Biochemist: What surface does this minibinder cover on its target, an Fe2OG dioxygenase domain-containing protein from the Alteromonas/Salinimonas group?

The target sequence is: MKNFWNKDLNFDEIKSNFAKDGKVRVNKVLDFEFAALSFQALNERVEFDTAMFVDGKNAVMSKKEWTELEDTQRQQIYFNLMENAAMGNGFSYGRKYITAEEKDPFLLNFYKIVNSKELLDVVSNITGINDINYASMQATKYIPGQFLTRHRDDVQSEGRKLAYVFNLSPEWHPDWGGLLQFFKEDGETLESWTPSFNTLSLFDVKHIHSVTYLTPFAKKPRYALTGWFGTR

The 77-residue starting binder is: ADERDRERFYEDLVFIAAKHFVRAAQTDDEREKQRILDRMDAEKQALIARYPGALTDEEIEEVIERFARRVEEGRSQ

Here is the predicted structure of the unmutated complex.
Amino acid sequence: MKNFWNKDLNFDEIKSNFAKDGKVRVNKVLDFEFAALSFQALNERVEFDTAMFVDGKNAVMSKKEWTELEDTQRQQIYFNLMENAAMGNGFSYGRKYITAEEKDPFLLNFYKIVNSKELLDVVSNITGINDINYASMQATKYIPGQFLTRHRDDVQSEGRKLAYVFNLSPEWHPDWGGLLQFFKEDGETLESWTPSFNTLSLFDVKHIHSVTYLTPFAKKPRYALTGWFGTR
Amino acid sequence: ADERDRERFYEDLVFIAAKHFVRAAQTDDEREKQRILDRMDAEKQALIARYPGALTDEEIEEVIERFARRVEEGRSQ
């Protein structure tokens, strides 16, 4: 746990803010040097597959598989993604699951930290949820044209309680898109959070949210280490 | 203003060090390793010129040495 959290964090303030509505955004959350190394791992050492909703089902496509398609096949996939999104459904983004079998020593260490008793106890204290005993993790990457439409993360079979997003995109500009948006039940936008570098988004899985479309003028990928805390 | 420049310099230096020391650790080719470290020095000097005096020479060396140690320790894991 040395050099994980920013030493200046006020956990009582984070707890108080979470209590308001079951979500909190924490700026400068990690030790800055650890955050920079996390970005370096994502930017240069992770091979992302593209997770997408195409032809009515979830699909995963490697970079190799994507580049080997005919141009007309890629265009048809884009068309299907856009049609589904116009109806409020689907997603397209880069993903790599991180588990206990992870080969990159830095990312494996991050996985072990979020699954440590010490880290899980901090999350339980911040949120008031006392039975949290695991964390899942994935690396995510959004590039221009990618998005995640409105949804909840409450998958009962997995025992999810909280979503977490460690945002790891240096110098992100809000007009590039990739914003974490929260919604009311009636579909009205409630809040929109810029995925600023070294910011944690932590929220109850009850919250309806999205990642907004990355615009063609986004100059950098949107990176995160993200997942769920829960009970198993 | 001066505090903002100091913070920005520190952050940019950290990104420079993280990039180049990790890349250097990924090759056993000593010529490539030296080319990577030469690029790091060039980026460091450009940063110093952009924000003159934002950190002292000692503070800069502490960051560089810290990343060299972090990368070396990570290789033994």

Structural biologist: It covers a helical stretch running from target Phe32 to Glu44, along with neighbouring loops that include Pro170, Glu171 and Phe197. The surface mixes hydrophobic and charged side chains, and the binder lays its first and third helices against it. All structures and binding effects here are computed, not measured.

Biochemist: Take Glu11→Leu in the binder's first helix, where the glutamate rests against target Phe32. What happens?

Structural biologist: The variant is predicted to bind more weakly than the start, which remains our baseline. Leucine also rests against Phe32, so the contacts don't explain the loss. A greasier side chain beside an aromatic ring is no guarantee of improvement.

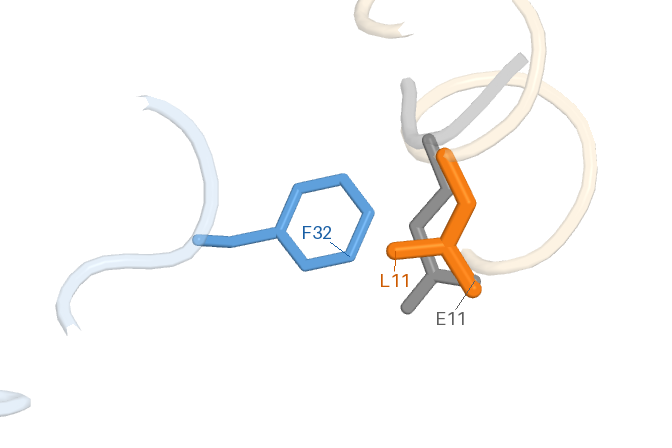
Glu11→Leu beside target Phe32, with the old side chain gray, the new one orange and the target's residues blue. Here and below, any dashes link polar atoms that lie close in one sampled model; the text follows the consensus of the predictions, so the two can differ.

Biochemist: In the third helix, binder Arg66 lies against target Glu33 and forms a salt bridge with it. How does Arg66→Met fare?

Structural biologist: Predicted binding is weaker. Methionine only grazes Glu33. It keeps a long, flexible chain but has no charge, so the missing salt bridge is the likely cost.

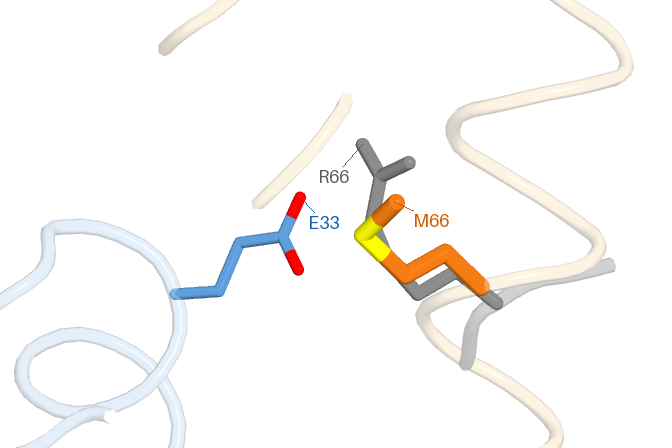
Arg66→Met with target Glu33.

Biochemist: Next door, binder Phe67 sits against target Glu33 and Leu37. What about Phe67→His?

Structural biologist: That variant is also expected to bind more weakly. Histidine touches the same residues, and binder Arg70 picks up a contact with Leu37. The smaller, more polar ring probably makes a poorer partner for the target's leucine.

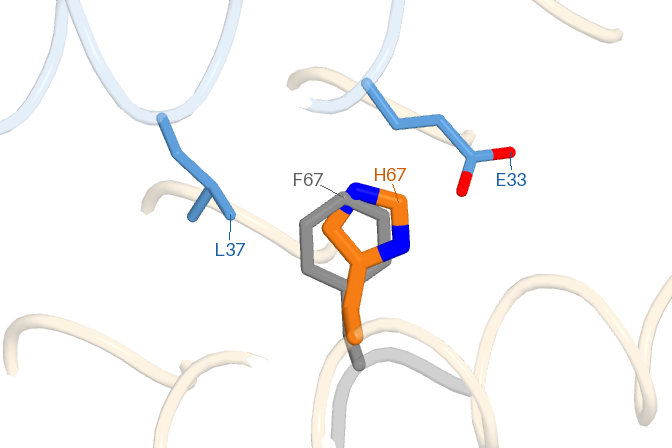
Phe67→His with target Glu33 and Leu37.

Biochemist: Binder Arg75, near the end of the third helix, makes no steady contact with the target. What does Arg75→Phe do?

Structural biologist: It is predicted to bind more tightly and becomes the baseline. The phenylalanine just brushes target Arg45. Elsewhere, binder Arg70 gains a hydrogen bond to the backbone of target Asn3, while binder Arg23 loses its packing against target Glu44 but keeps the salt bridge. Removing a positive charge near Arg45 may help, though so light a contact leaves the reason uncertain.

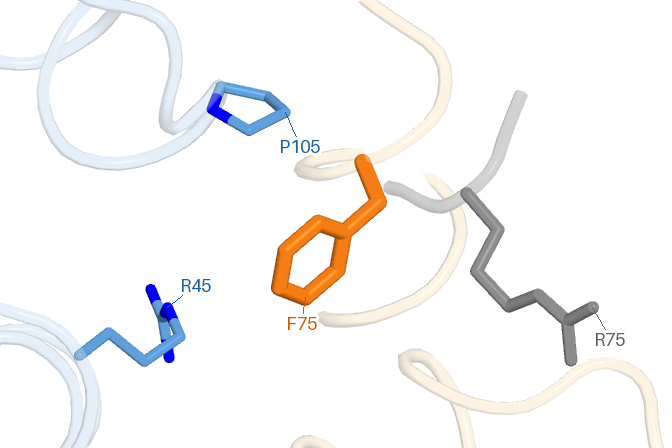
Arg75→Phe with target Arg45 and Pro105.

Biochemist: With Phe75 carried forward, consider Ala18→Ile. That alanine in the binder's first helix touches target Ala36.

Structural biologist: Modelled binding is much weaker. Isoleucine reaches target Leu37 and Gln40 as well as Ala36, and binder Arg70 loses its hydrogen bond to Asn3. Facing alanines let helices approach closely, so a branched side chain may wedge them apart even as it touches more residues.

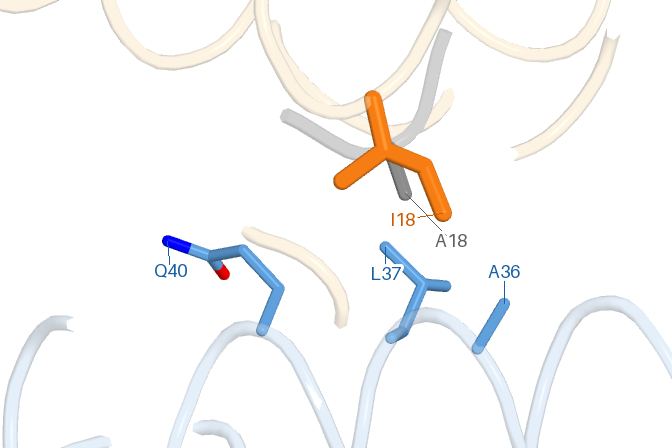
Ala18→Ile with target Ala36, Leu37 and Gln40.

Biochemist: Binder Phe15, a turn away, nestles among target Phe32, Ala36, Phe39, Pro170 and Phe197. How does Phe15→His compare with the baseline?

Structural biologist: It is predicted to bind more weakly. Histidine keeps the other partners but loses Phe39. Binder Arg23 and Phe75 settle against target Glu44 and Arg45, respectively, without making up the difference. This hydrophobic pocket seems to prefer a large nonpolar ring.

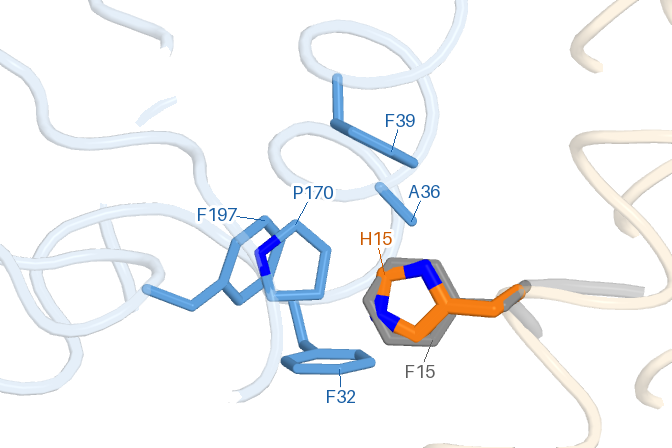
Phe15→His with target Phe32, Ala36, Phe39, Pro170 and Phe197.

Biochemist: Back at the alanine facing target Ala36, what comes of Ala18→Arg?

Structural biologist: The prediction is for far weaker binding. The binder can't be placed reliably on the target, so there are no new contacts to trust. A long, charged side chain plausibly finds no room where a methyl group fits.

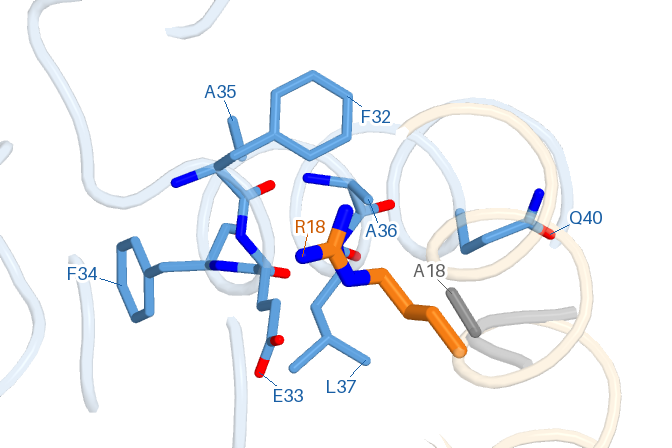
Ala18→Arg laid onto the earlier design's pose, with target Phe32 through Leu37 and Gln40.

Biochemist: And Phe67→Tyr, which adds a hydroxyl to the binder ring lying against target Glu33 and Leu37?

Structural biologist: That variant is computed to bind much more weakly. Tyrosine keeps both contacts and even hydrogen-bonds to the backbone of those residues. Burying a hydroxyl means stripping away its water, and a helical backbone already has hydrogen-bond partners, so the new bonds may not repay the cost.

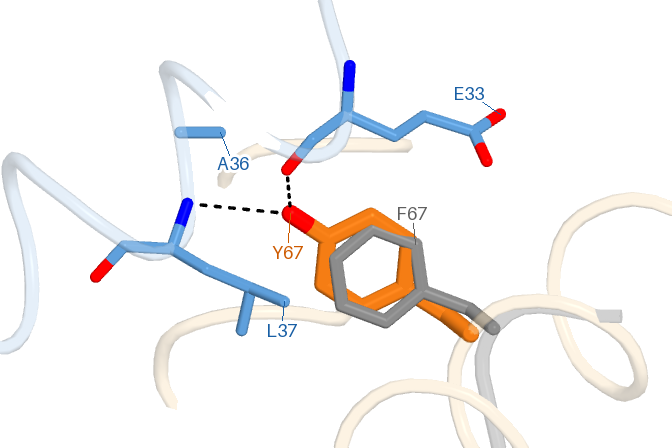
Phe67→Tyr with target Glu33, Ala36 and Leu37.

Biochemist: What does Ala18→Gln do, putting a neutral, flexible side chain at the binder's contact with target Ala36?

Structural biologist: It too is predicted to bind far more weakly. Glutamine meets target Gln40 instead of Ala36, binder Phe15 loses touch with target Phe39, and the hydrogen bond from binder Arg70 to Asn3 disappears. Hydrophobic, charged and polar replacements all cost a great deal here, which points to size as the problem.

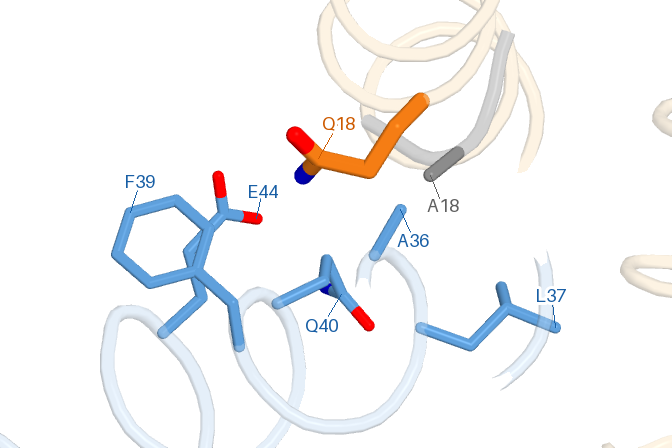
Ala18→Gln with target Ala36, Leu37, Phe39, Gln40 and Glu44.

Biochemist: Binder Arg70, in the third helix, forms salt bridges with target Asp31 and Glu33, leans on Asn3 and Glu33, and hydrogen-bonds to the Asn3 backbone. What follows from Arg70→Glu?

Structural biologist: Weaker binding is expected. Glutamate loses those interactions and only skims target Leu37, although binder Arg23 regains its packing against Glu44. This acidic patch presumably favors a positive partner and repels another carboxylate.

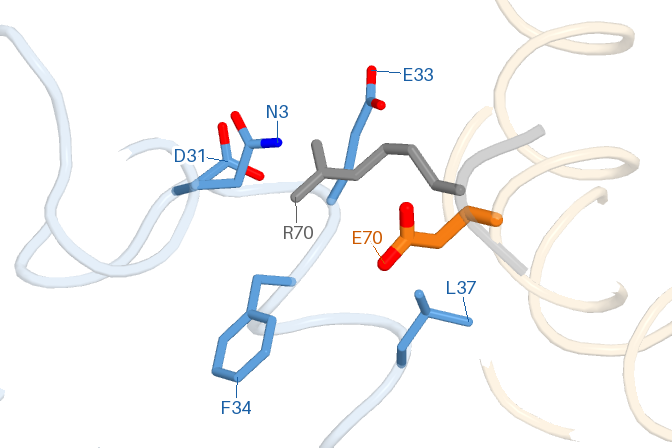
Arg70→Glu with target Asn3, Asp31, Glu33, Phe34 and Leu37.

Biochemist: In the first helix, binder Arg23 has its salt bridge to target Glu44. How about Arg23→Tyr?

Structural biologist: This variant is predicted to bind much more weakly. Tyrosine lies against Glu44 and hydrogen-bonds to it, while binder Arg70 loses its bond to the Asn3 backbone. The bulky, rigid ring might shift how the binder sits, but the contacts alone don't account for so large a loss.

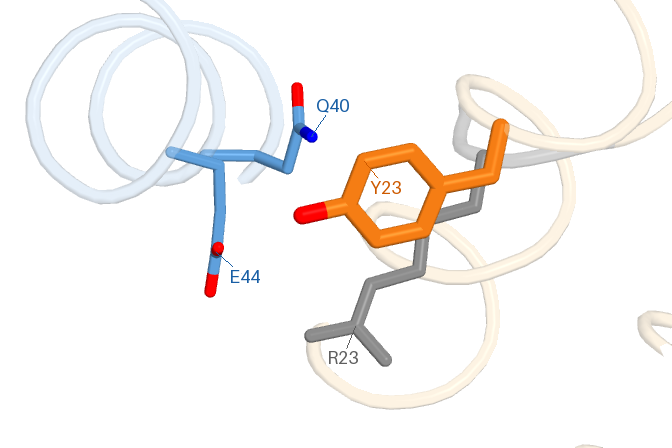
Arg23→Tyr with target Gln40 and Glu44.

Biochemist: Return to binder Phe15, in the pocket of target Phe32, Ala36, Phe39, Pro170 and Phe197. What is the effect of Phe15→Leu?

Structural biologist: Computed binding weakens. Like histidine, leucine misses Phe39 while keeping the rest, and binder Arg23 again closes up against Glu44. Since leucine is nonpolar, hydrophobicity alone appears insufficient. The pocket probably needs phenylalanine's reach and shape too.

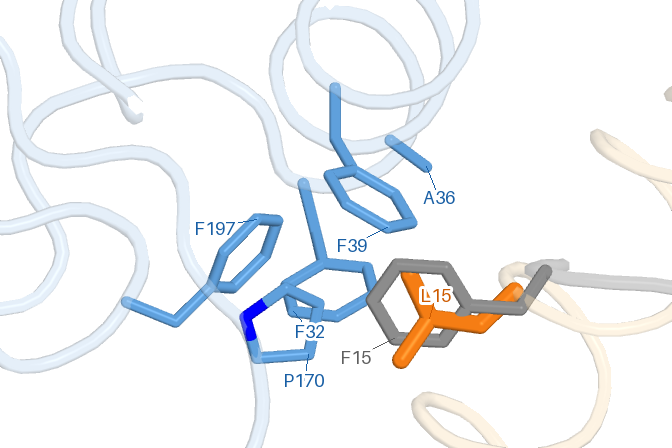
Phe15→Leu with target Phe32, Ala36, Phe39, Pro170 and Phe197.

Biochemist: What about Phe67→Met, replacing the binder ring against target Glu33 and Leu37 with an unbranched chain?

Structural biologist: The variant is predicted to bind more tightly, so Met67 joins Phe75 in the baseline. Methionine keeps both contacts. New packing appears between binder Arg23 and target Glu44, binder Gln26 and target Arg45, and binder Arg66 and target Glu33, though Arg70 loses its hydrogen bond to Asn3. Taken with histidine and tyrosine, this suggests a site that prefers nonpolar side chains, with flexibility letting the helices settle better.

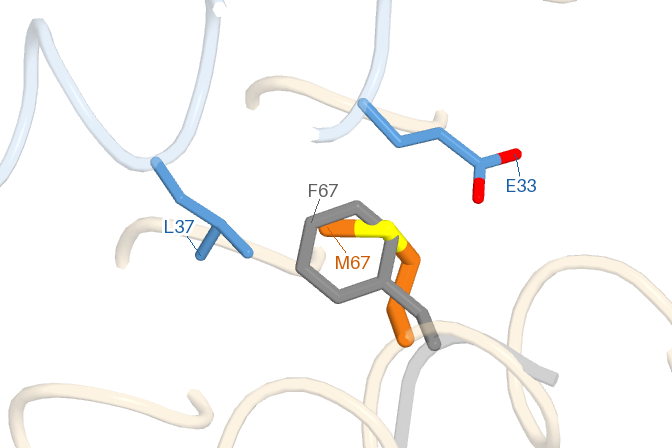
Phe67→Met with target Glu33 and Leu37.

Biochemist: Binder Asp12, in the first helix, sits close to another negative charge, Glu171 in a target loop. How does Asp12→Lys fare?

Structural biologist: Predicted binding is tighter, and the baseline now includes Lys12. Lysine forms a salt bridge with Glu171, while binder Val22 gains contact with target Gln40 and binder Phe75 with target Phe106. Turning a repulsion into an attraction is the likeliest explanation.

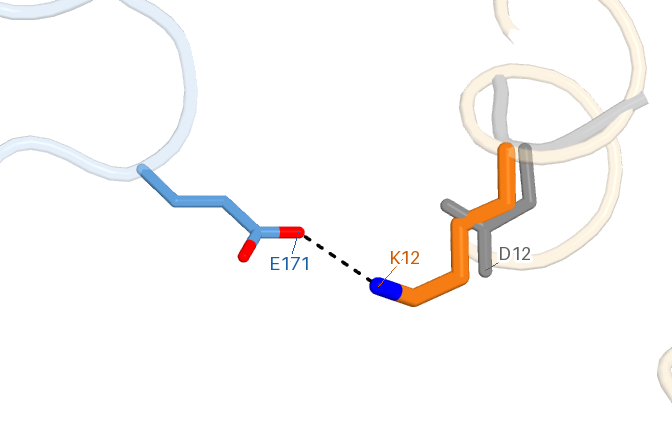
Asp12→Lys with target Glu171.

Biochemist: In this baseline, binder Arg23 both lies against target Glu44 and pairs with its charge. What does Arg23→Glu do?

Structural biologist: Predicted binding is about the same, so arginine stays. Glutamate puts a like charge near Glu44, and binder Val22 loses its contact with Gln40, so the contacts don't explain the tolerance. Perhaps water screens these charges. It suggests that tyrosine's penalty comes from something other than the lost salt bridge, although the two variants have different baselines.

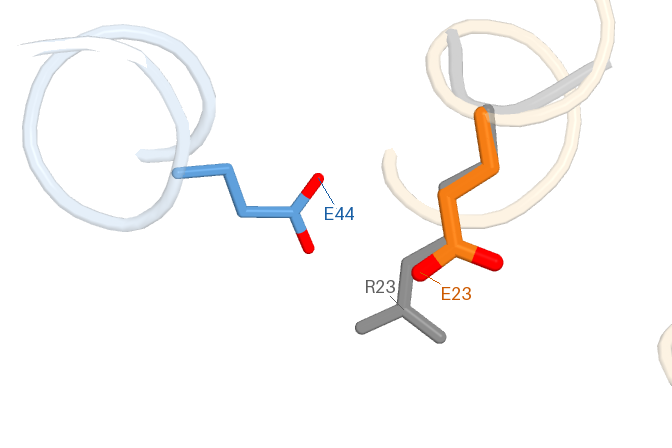
Arg23→Glu with target Glu44.

Biochemist: Binder Gly74, in the third helix, makes only glancing contact with target Pro105 and Phe106. What happens with Gly74→Leu?

Structural biologist: Modelled binding is essentially unchanged, and the baseline keeps glycine. Leucine rests on Phe106 and binder Val22 reaches target Arg45, but binder Phe75 gives up its own contact with Phe106. One hydrophobic contact may simply be replacing another.

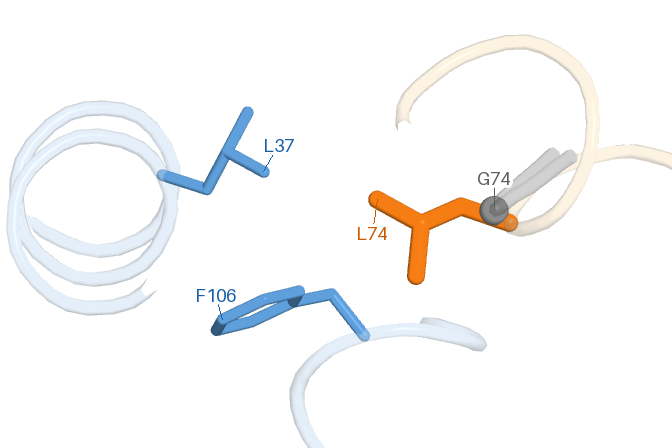
Gly74→Leu with target Leu37 and Phe106.

Biochemist: Which design ranks best overall?

Structural biologist: The one carrying Asp12→Lys + Phe67→Met + Arg75→Phe. It is predicted to bind far more tightly than the start, and its interface is modelled with confidence.

Its sequence is: ADERDRERFYEKLVFIAAKHFVRAAQTDDEREKQRILDRMDAEKQALIARYPGALTDEEIEEVIERMARRVEEGFSQ

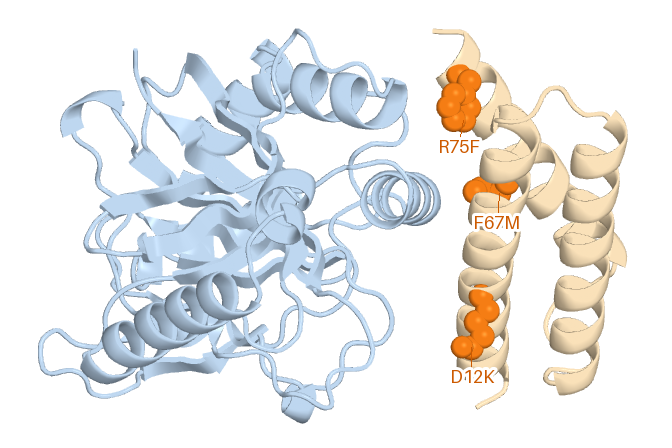
The whole final complex, with the target pale blue, the binder pale orange and the side chains that differ from the start as orange spheres.

Biochemist: So what does this target want from a binder?

Structural biologist: On the binder's first helix, the predictions favor phenylalanine at 15, filling the hydrophobic pocket as far as target Phe39, and a small residue such as alanine at 18, opposite target Ala36. On the third helix, they favor flexible, nonpolar methionine at 67 against target Glu33 and Leu37, and phenylalanine over arginine at 75, near target Arg45 and Phe106.

Around that core, they favor positive binder residues facing the target's acids: Lys12 for Glu171, Arg66 for Glu33, and Arg70 for Asp31 and Glu33. Salt bridges aren't equally valuable, though, since binder position 23 tolerates either charge.

The substitutions they argue against are added bulk at 18, smaller side chains at 15, polar rings at 67, tyrosine at 23, leucine in place of Glu11, and loss of the positive charge at 66 or 70. Extra contacts alone don't ensure tighter predicted binding, because each side chain also has to suit its site in size and polarity.